Side-chain replacements in a minibinder against a rhodanese domain

The target is a rhodanese domain-containing protein from Pseudomonadota.

Target sequence: MELSFEERVAEAKAQVSAVSPHEASQTRQSNPEVLFIDPRDAESIEKTTGIIPGALNVALSTLSSEEDNALPNELADRTRSIIAACQGGPMGALAAYALKKRGYENVRFMDGGTQAWLEAGFETVR

Starting binder sequence: STERELARYRAIRERVAEEDPSLKRRMERVGLRIDPPAEAVARYLSRAADYLDYLIREREAELRR

Co-folded model of the target and the binder:
Amino acid sequence: MELSFEERVAEAKAQVSAVSPHEASQTRQSNPEVLFIDPRDAESIEKTTGIIPGALNVALSTLSSEEDNALPNELADRTRSIIAACQGGPMGALAAYALKKRGYENVRFMDGGTQAWLEAGFETVR
Amino acid sequence: STERELARYRAIRERVAEEDPSLKRRMERVGLRIDPPAEAVARYLSRAADYLDYLIREREAELRR
Repeated sequence: MELSFEERVAEAKAQVSAVSPHEASQTRQSNPEVLFIDPRDAESIEKTTGIIPGALNVALSTLSSEEDNALPNELADRTRSIIAACQGGPMGALAAYALKKRGYENVRFMDGGTQAWLEAGFETVR
Repeated sequence: STERELARYRAIRERVAEEDPSLKRRMERVGLRIDPPAEAVARYLSRAADYLDYLIREREAELRR
């Protein structure tokens, strides 16, 4: 029996750490090598909040795939610090957990997503 | 069918994307007395958008197989 979306999100949040928008901004200022990722499809990004500048848009299905050659080169280093952000938080948690299951050691998700990022006064691009 | 489901989810997603600035106004227009802060509405709609985006992606993957 498959887990519901809500159950999958709860499982992910139990396994990965959250960061606030301010913590995520501070992390990028301190470590320019941190990679922001966004698991949404491009049309959702365009039609809603936009995307955090410099973030890599990578489909959640790609992050969850069992195929070894599915990931973009930006994710080749499994020790890289990664912060996943979606619009509201849930898909970011799923993305971070998908990467953690693939052996990434430094993955977190942004609590509240790009919506919270904008509310904190930071910018997005479309 | 999966195709019909996908079309329905996309239609709902478009409504969610359009509603962020207007949802409060539409509630007031039909006489609802709930007056949530705009940020609360935006946070709710953002989580709903994530759920719909997840469903759309899953259905697209099924159709490609």

Nothing here was measured: all structures and effects on binding come from a prediction model.

The first variant is R47Y, in helix 2 of the binder, where Arg47 lies against the target's Pro90. It is a predicted loss for binding. The model cannot place the variant with confidence, so there are no reliable new contacts to explain why. The starting design remains the parent sequence.

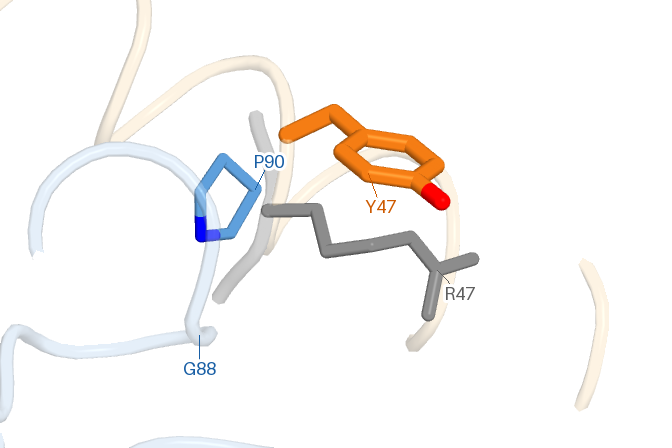
R47Y beside target Gly88 and Pro90, with the old side chain in gray, the new one in orange and target residues in blue. Each close-up shows one of several predicted models, with close polar atoms joined by dashes; the text follows the consensus of the predictions, so the two can differ.

E39I replaces a helix 2 glutamate that touches the target's Glu119, putting two negative charges close together. The result is predicted to bind more loosely than the parent sequence, and its position on the target is uncertain. Removing a like-charge pair sounds attractive, but isoleucine may be a poor neighbor for a charged surface, and its branched side chain is less comfortable in a helix.

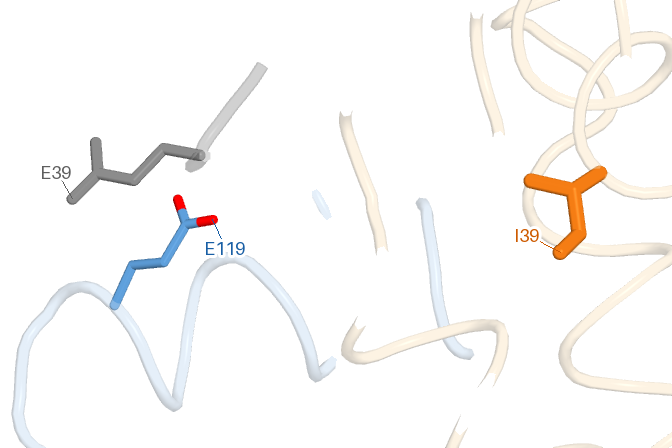
E39I near target Glu119, with the variant laid onto the earlier design's pose.

A17H is in helix 1, where the binder's Ala17 only grazes the target's Lys47 and Thr48. The predicted effect is stronger binding. His17 rests against both residues and against target Ser44, to which it also hydrogen-bonds, although binder Tyr54 loses touch with target Met91. The ring probably fills space that alanine leaves empty while giving the serine a polar partner. A17H becomes part of the parent sequence.

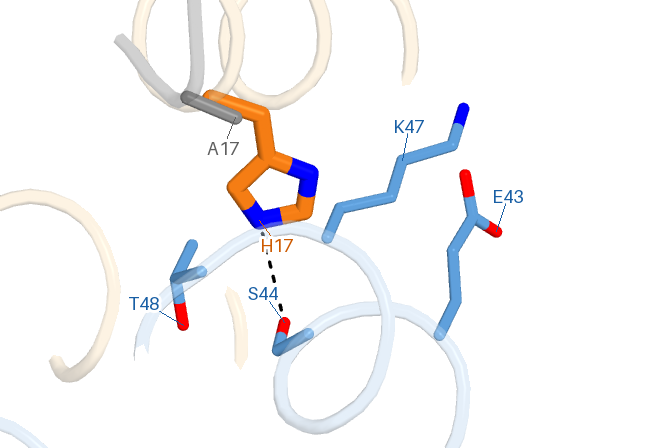
A17H with target Glu43, Ser44, Lys47 and Thr48.

R47K changes the binder arginine that now lies along the target's Gly88 and Pro90. Once it is made, the predicted interaction is undermined, and no dependable binding arrangement emerges. Lysine keeps the positive charge, so charge alone seems insufficient. Arginine's broad, flat end may cover this surface better than a slender lysine does.

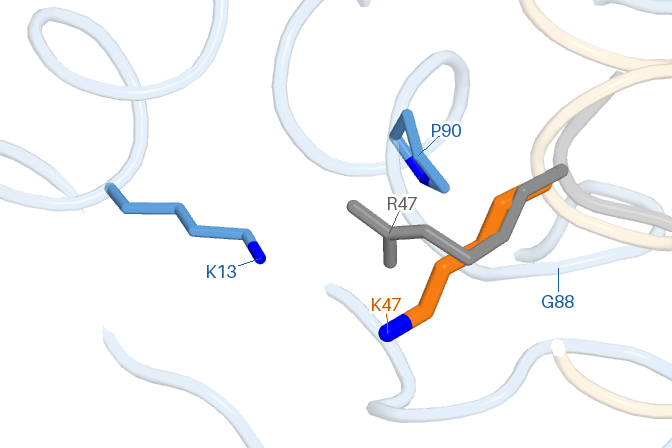
R47K with target Lys13, Gly88 and Pro90.

A42P replaces a helix 2 alanine that sits against the target's Gln115. This is a predicted loss for binding, with no trustworthy model of the complex. Proline has no backbone NH to donate to the helix, so it plausibly distorts the segment that presents most of the binder's contact residues.

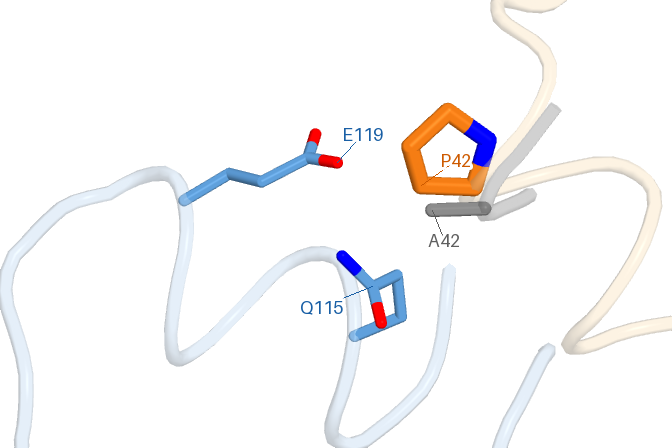
A42P with target Gln115 and Glu119.

In D53Y, the outgoing helix 2 aspartate hydrogen-bonds to the target's Ser44, touches its Met91 and sits near the like charge of its Asp41. The resulting binder is predicted to hold the target far more loosely than the parent sequence, and it cannot be placed reliably. A bulky ring probably does not fit where a short polar group reaches the serine, whatever relief it offers from charge repulsion.

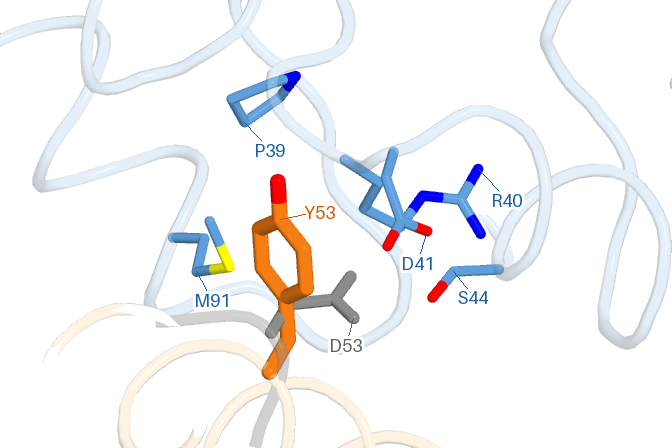
D53Y with target Pro39, Arg40, Asp41, Ser44 and Met91.

H17R replaces the binder histidine that hydrogen-bonds to the target's Ser44 and nestles against its Lys47 and Thr48. The expected effect is much weaker binding, and the modelled complex becomes uncertain. Arginine can also form hydrogen bonds, but it is long and flexible and would bring a positive charge close to target Lys47. A compact ring seems to suit this spot better.

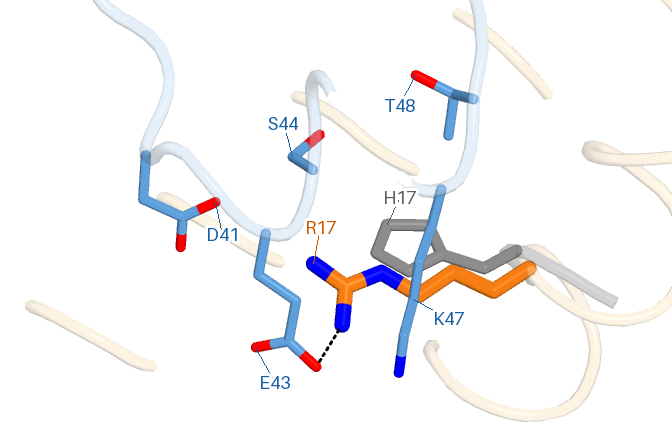
H17R with target Asp41, Glu43, Ser44, Lys47 and Thr48.

R64E reverses a charge at the end of helix 2, where the binder's Arg64 just brushes the target's Ser61. With this replacement, the predicted interaction is undermined. Glu64 makes no lasting contact with the target. So slight an original contact hardly explains the result, though added negative charge may be unwelcome facing a fairly acidic target.

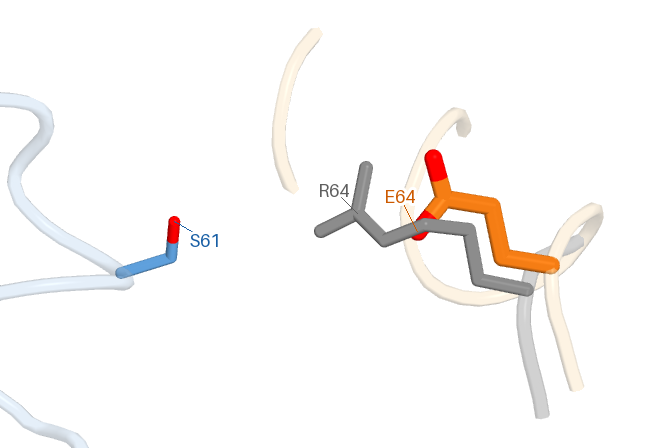
R64E near target Ser61.

R43F removes a helix 2 arginine that lies against the target's Glu119 and forms a salt bridge with it. It is a large predicted loss for binding, and the model finds no convincing placement. Phenylalanine cannot pair with a carboxylate, which probably leaves target Glu119 facing the binder's Glu39 without a compensating charge.

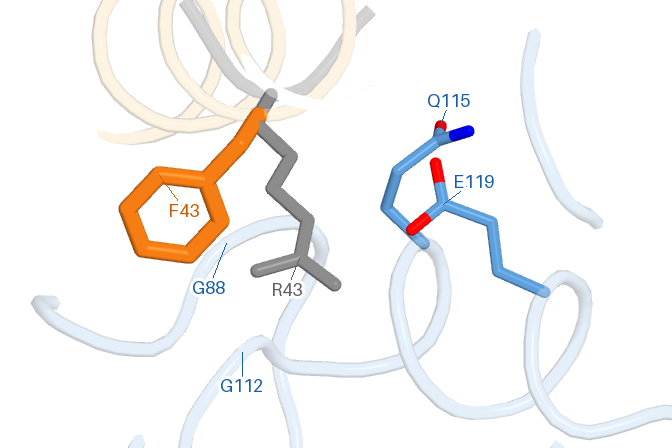
R43F with target Gly88, Gly112, Gln115 and Glu119.

R43Y puts tyrosine in place of the same binder arginine, the salt-bridge partner of target Glu119. This variant is predicted to be a looser binder than the parent sequence. Tyr43 finds no stable contact. Binder Arg47 gains a hydrogen bond to the backbone of target Gly88, but binder Ser46 loses its bond to target Gln87, and binder Glu14 moves away from both target Glu43 and its salt-bridge partner, target Lys47. The hydroxyl may make tyrosine less disruptive than phenylalanine, yet neither ring supplies the positive charge.

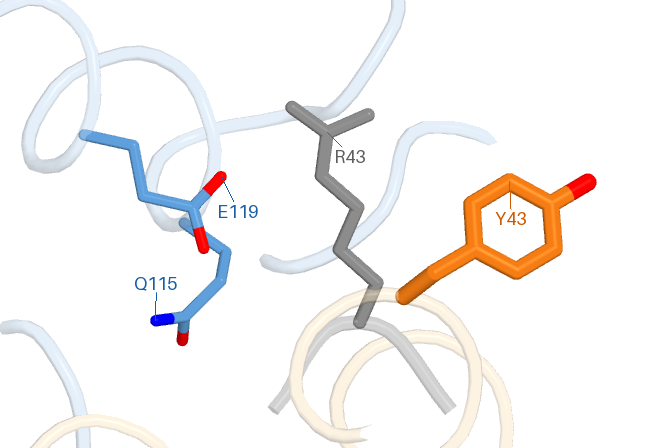
R43Y with target Gln115 and Glu119.

Y51V shortens a helix 2 tyrosine that rests on the target's Phe5. Binding is expected to get much weaker, and the variant has no well-defined position on the target. Valine is hydrophobic too, but it is probably too short to replace a contact between aromatic rings, and it is a poor helix former.

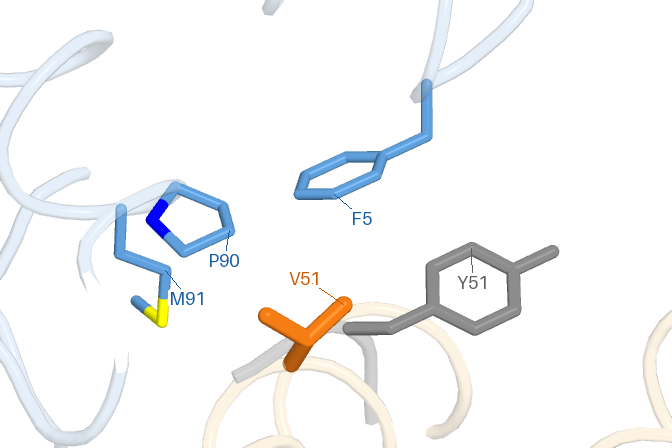
Y51V with target Phe5, Pro90 and Met91.

D50H is in the middle of helix 2. The binder's Asp50 hydrogen-bonds to the backbone of the target's Gln87, Gly88 and Gly89, and fits against its Cys86, Gln87, Pro90 and Met91. Once histidine is there, the predicted interaction is severely undermined, leaving no credible bound arrangement. Loops like this can cradle an anion with their backbone NH groups, and a larger, mostly neutral ring is unlikely to stand in for a carboxylate.

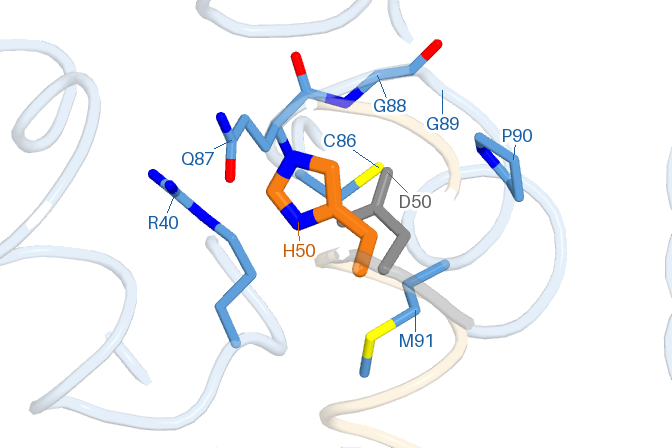
D50H with target Arg40 and the stretch from Cys86 to Met91, the variant laid onto the earlier design's pose.

R13K replaces the helix 1 arginine that forms salt bridges with the target's Asp41 and Glu43. It is a large predicted loss for binding, and the model is unsure where the variant sits. Although the charge is conserved, lysine is shorter and lacks the forked guanidinium group that probably lets arginine engage both acids at once.

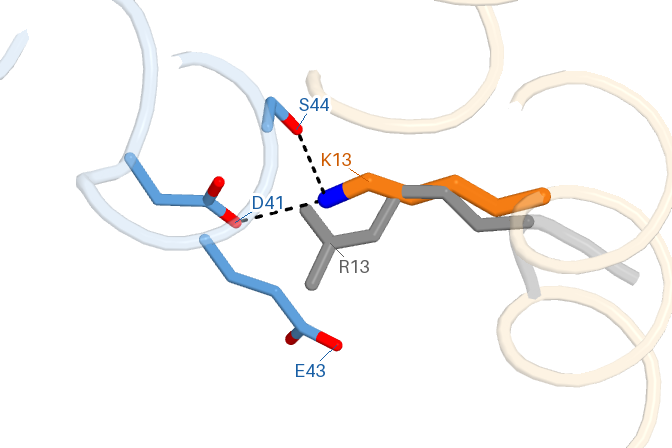
R13K with target Asp41, Glu43 and Ser44.

H17L tests leucine in place of the binder histidine that contacts the target's Ser44, Lys47 and Thr48. The predicted result is a looser binder than the parent sequence, again without a reliable placement. Leucine has similar bulk but cannot hydrogen-bond to the serine, which suggests that filling the space is only part of histidine's job.

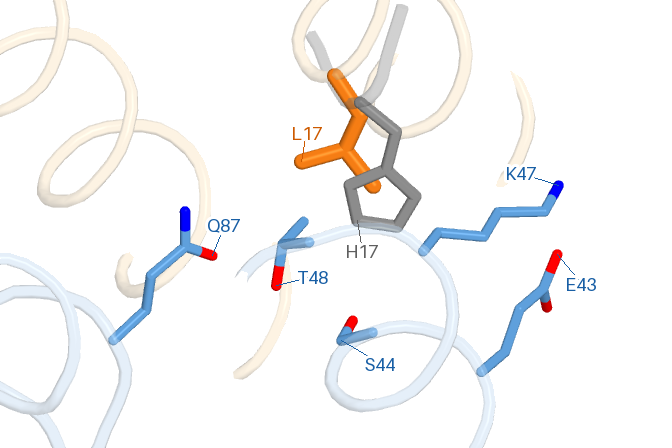
H17L with target Glu43, Ser44, Lys47, Thr48 and Gln87.

D50I replaces the binder aspartate that bonds to the target backbone from Gln87 to Gly89. The computed effect is far weaker binding, and the structure of the complex is left in doubt. Isoleucine might seem a match for the nearby target Pro90 and Met91, but it would cover polar backbone groups without satisfying them. Together with the histidine result, this points to a need for a small hydrogen-bond acceptor.

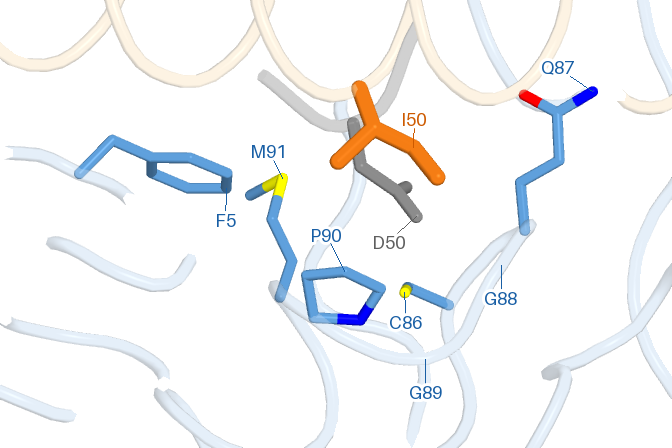
D50I with target Phe5 and the stretch from Cys86 to Met91.

R57Q changes a helix 2 arginine that, in the current parent sequence, only skims the target's Leu60. Once it is made, the predicted interaction is strengthened. Gln57 hydrogen-bonds to the target's Asp41 and to the backbone of its Pro39, Leu60 and Ser61, and lies against its Ala59. Binder Arg43 now touches target Ala116 and binder Asp53 touches target Asp41. Meanwhile, binder Asp50 leaves target Pro90, and binder Glu60 comes near the like charge of target Asp41. The shorter amide, which both donates and accepts hydrogen bonds, probably fits this backbone-lined spot better than arginine. R57Q is carried forward.

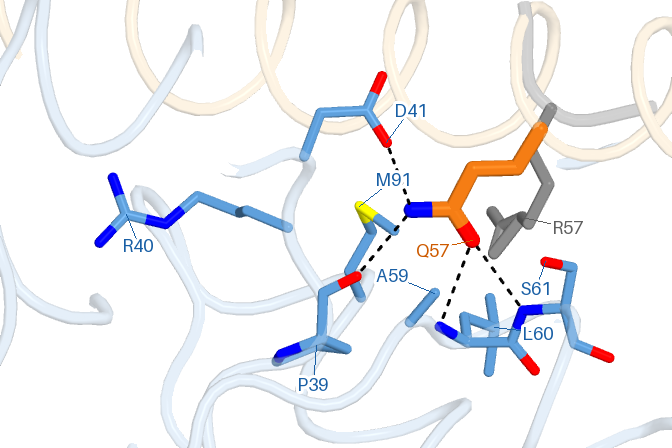
R57Q with target Pro39, Arg40, Asp41, Ala59, Leu60, Ser61 and Met91.

V30R lies in the loop between the binder's helices, where Val30 has no consistent contact with the target. It is a predicted gain for binding. Arg30 makes no persistent contact either, so the interface does not explain the gain. An effect on the loop's shape or on overall charge is possible, but that is only a guess. V30R joins the parent sequence.

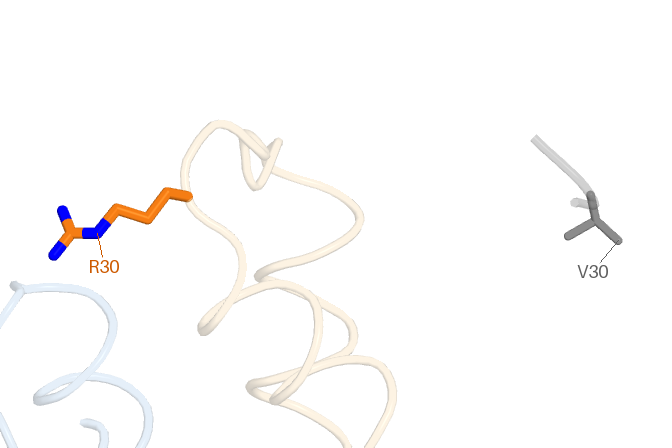
V30R, with the old binder laid onto the new pose and no target residue close enough to draw.

R47Y now comes up on a parent sequence carrying A17H + R57Q + V30R, in which the binder's Arg47 still lies against the target's Gly88 and Pro90. The variant is predicted to bind about as tightly as the parent sequence. Tyr47 rests on target Phe5 and Pro90, and binder Asp50 regains its contact with that proline, while binder Arg43 no longer lies against target Ala116 and Glu119. These gains and losses may cancel, and arginine is retained. The same replacement hurt the starting design in the predictions, so its effect seems to depend on the rest of the binder.

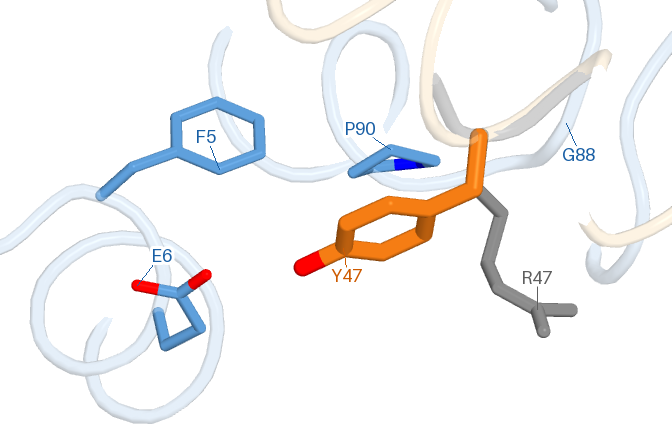
R47Y with target Phe5, Glu6, Gly88 and Pro90.

H17A restores the original alanine in place of the binder histidine that bonds to the target's Ser44 and contacts its Lys47 and Thr48. The predicted effect is much weaker binding. Ala17 hardly reaches target Thr48, binder Asp20 loses contact with that threonine, and binder Arg13 loses its salt bridges to target Asp41 and Glu43. Helix 2 picks up some contacts, with Asp50 touching target Pro90 and bonding to the backbone of target Met91, and Tyr54 touching that methionine, but they do not compensate. His17 appears to hold helix 1 where its neighbors can also reach the target, and it stays.

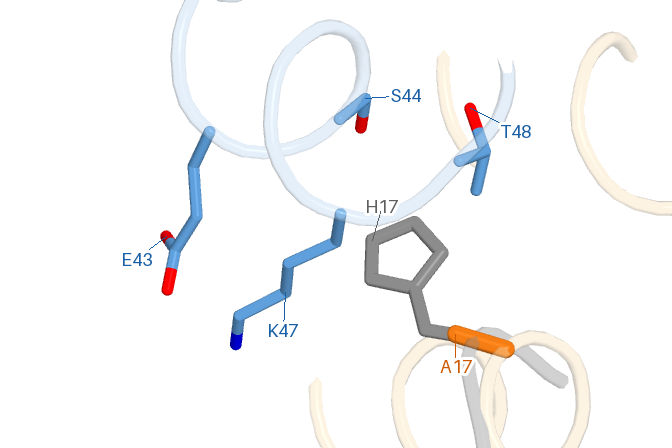
H17A with target Glu43, Ser44, Lys47 and Thr48.

The best design overall is the starting binder with A17H + V30R + R57Q. It is predicted to bind far better than the start, and its interface is modelled with confidence.

Final binder sequence: STERELARYRAIRERVHEEDPSLKRRMERRGLRIDPPAEAVARYLSRAADYLDYLIQEREAELRR

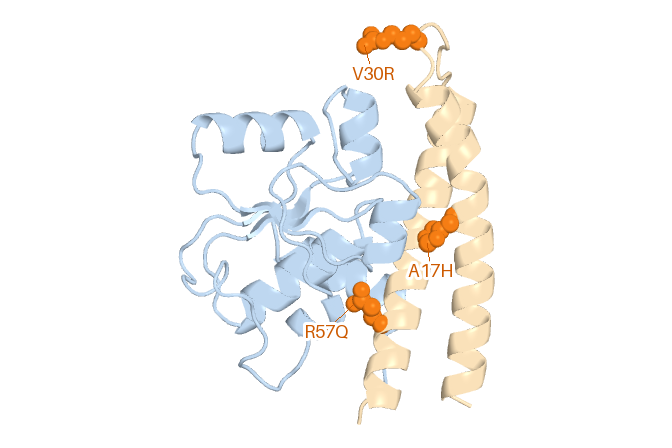
The whole final complex, with the target in pale blue, the binder in pale orange and the side chains that differ from the start as orange spheres.

For this target, the predictions favor closely fitted polar side chains beside an aromatic patch. On binder helix 2, that means aspartate at 50 for the target's Gln87 to Gly89 backbone, a short polar residue such as aspartate at 53 for its Ser44, glutamine at 57 for the backbone around its Pro39 and Leu60, and arginine at 43 for its Glu119. Binder Tyr51 supplies a ring for target Phe5. Binder Tyr54, which is never varied, lies against target Phe5, Leu60 and Leu94 and hydrogen-bonds to target Arg8. Position 47 seems to prefer a flat group over target Pro90, either arginine or, in the improved background, tyrosine. On helix 1, the predictions favor arginine at 13 for the target's Asp41 and Glu43, and histidine at 17 for its Ser44, Lys47 and Thr48. Arginine at loop position 30 is also favored, for no clear reason.

The predictions argue against proline at binder position 42, bulky or hydrophobic replacements for the polar contacts at 43, 50 and 53, a small side chain at 51, and alanine, leucine or arginine at 17. They also disfavor lysine as a stand-in for arginine at 13 or 47, and glutamate at 64. Nor is a like-charge neighbor reason enough to replace a residue, since the replacements tried for binder Glu39 and Asp53 both weaken predicted binding.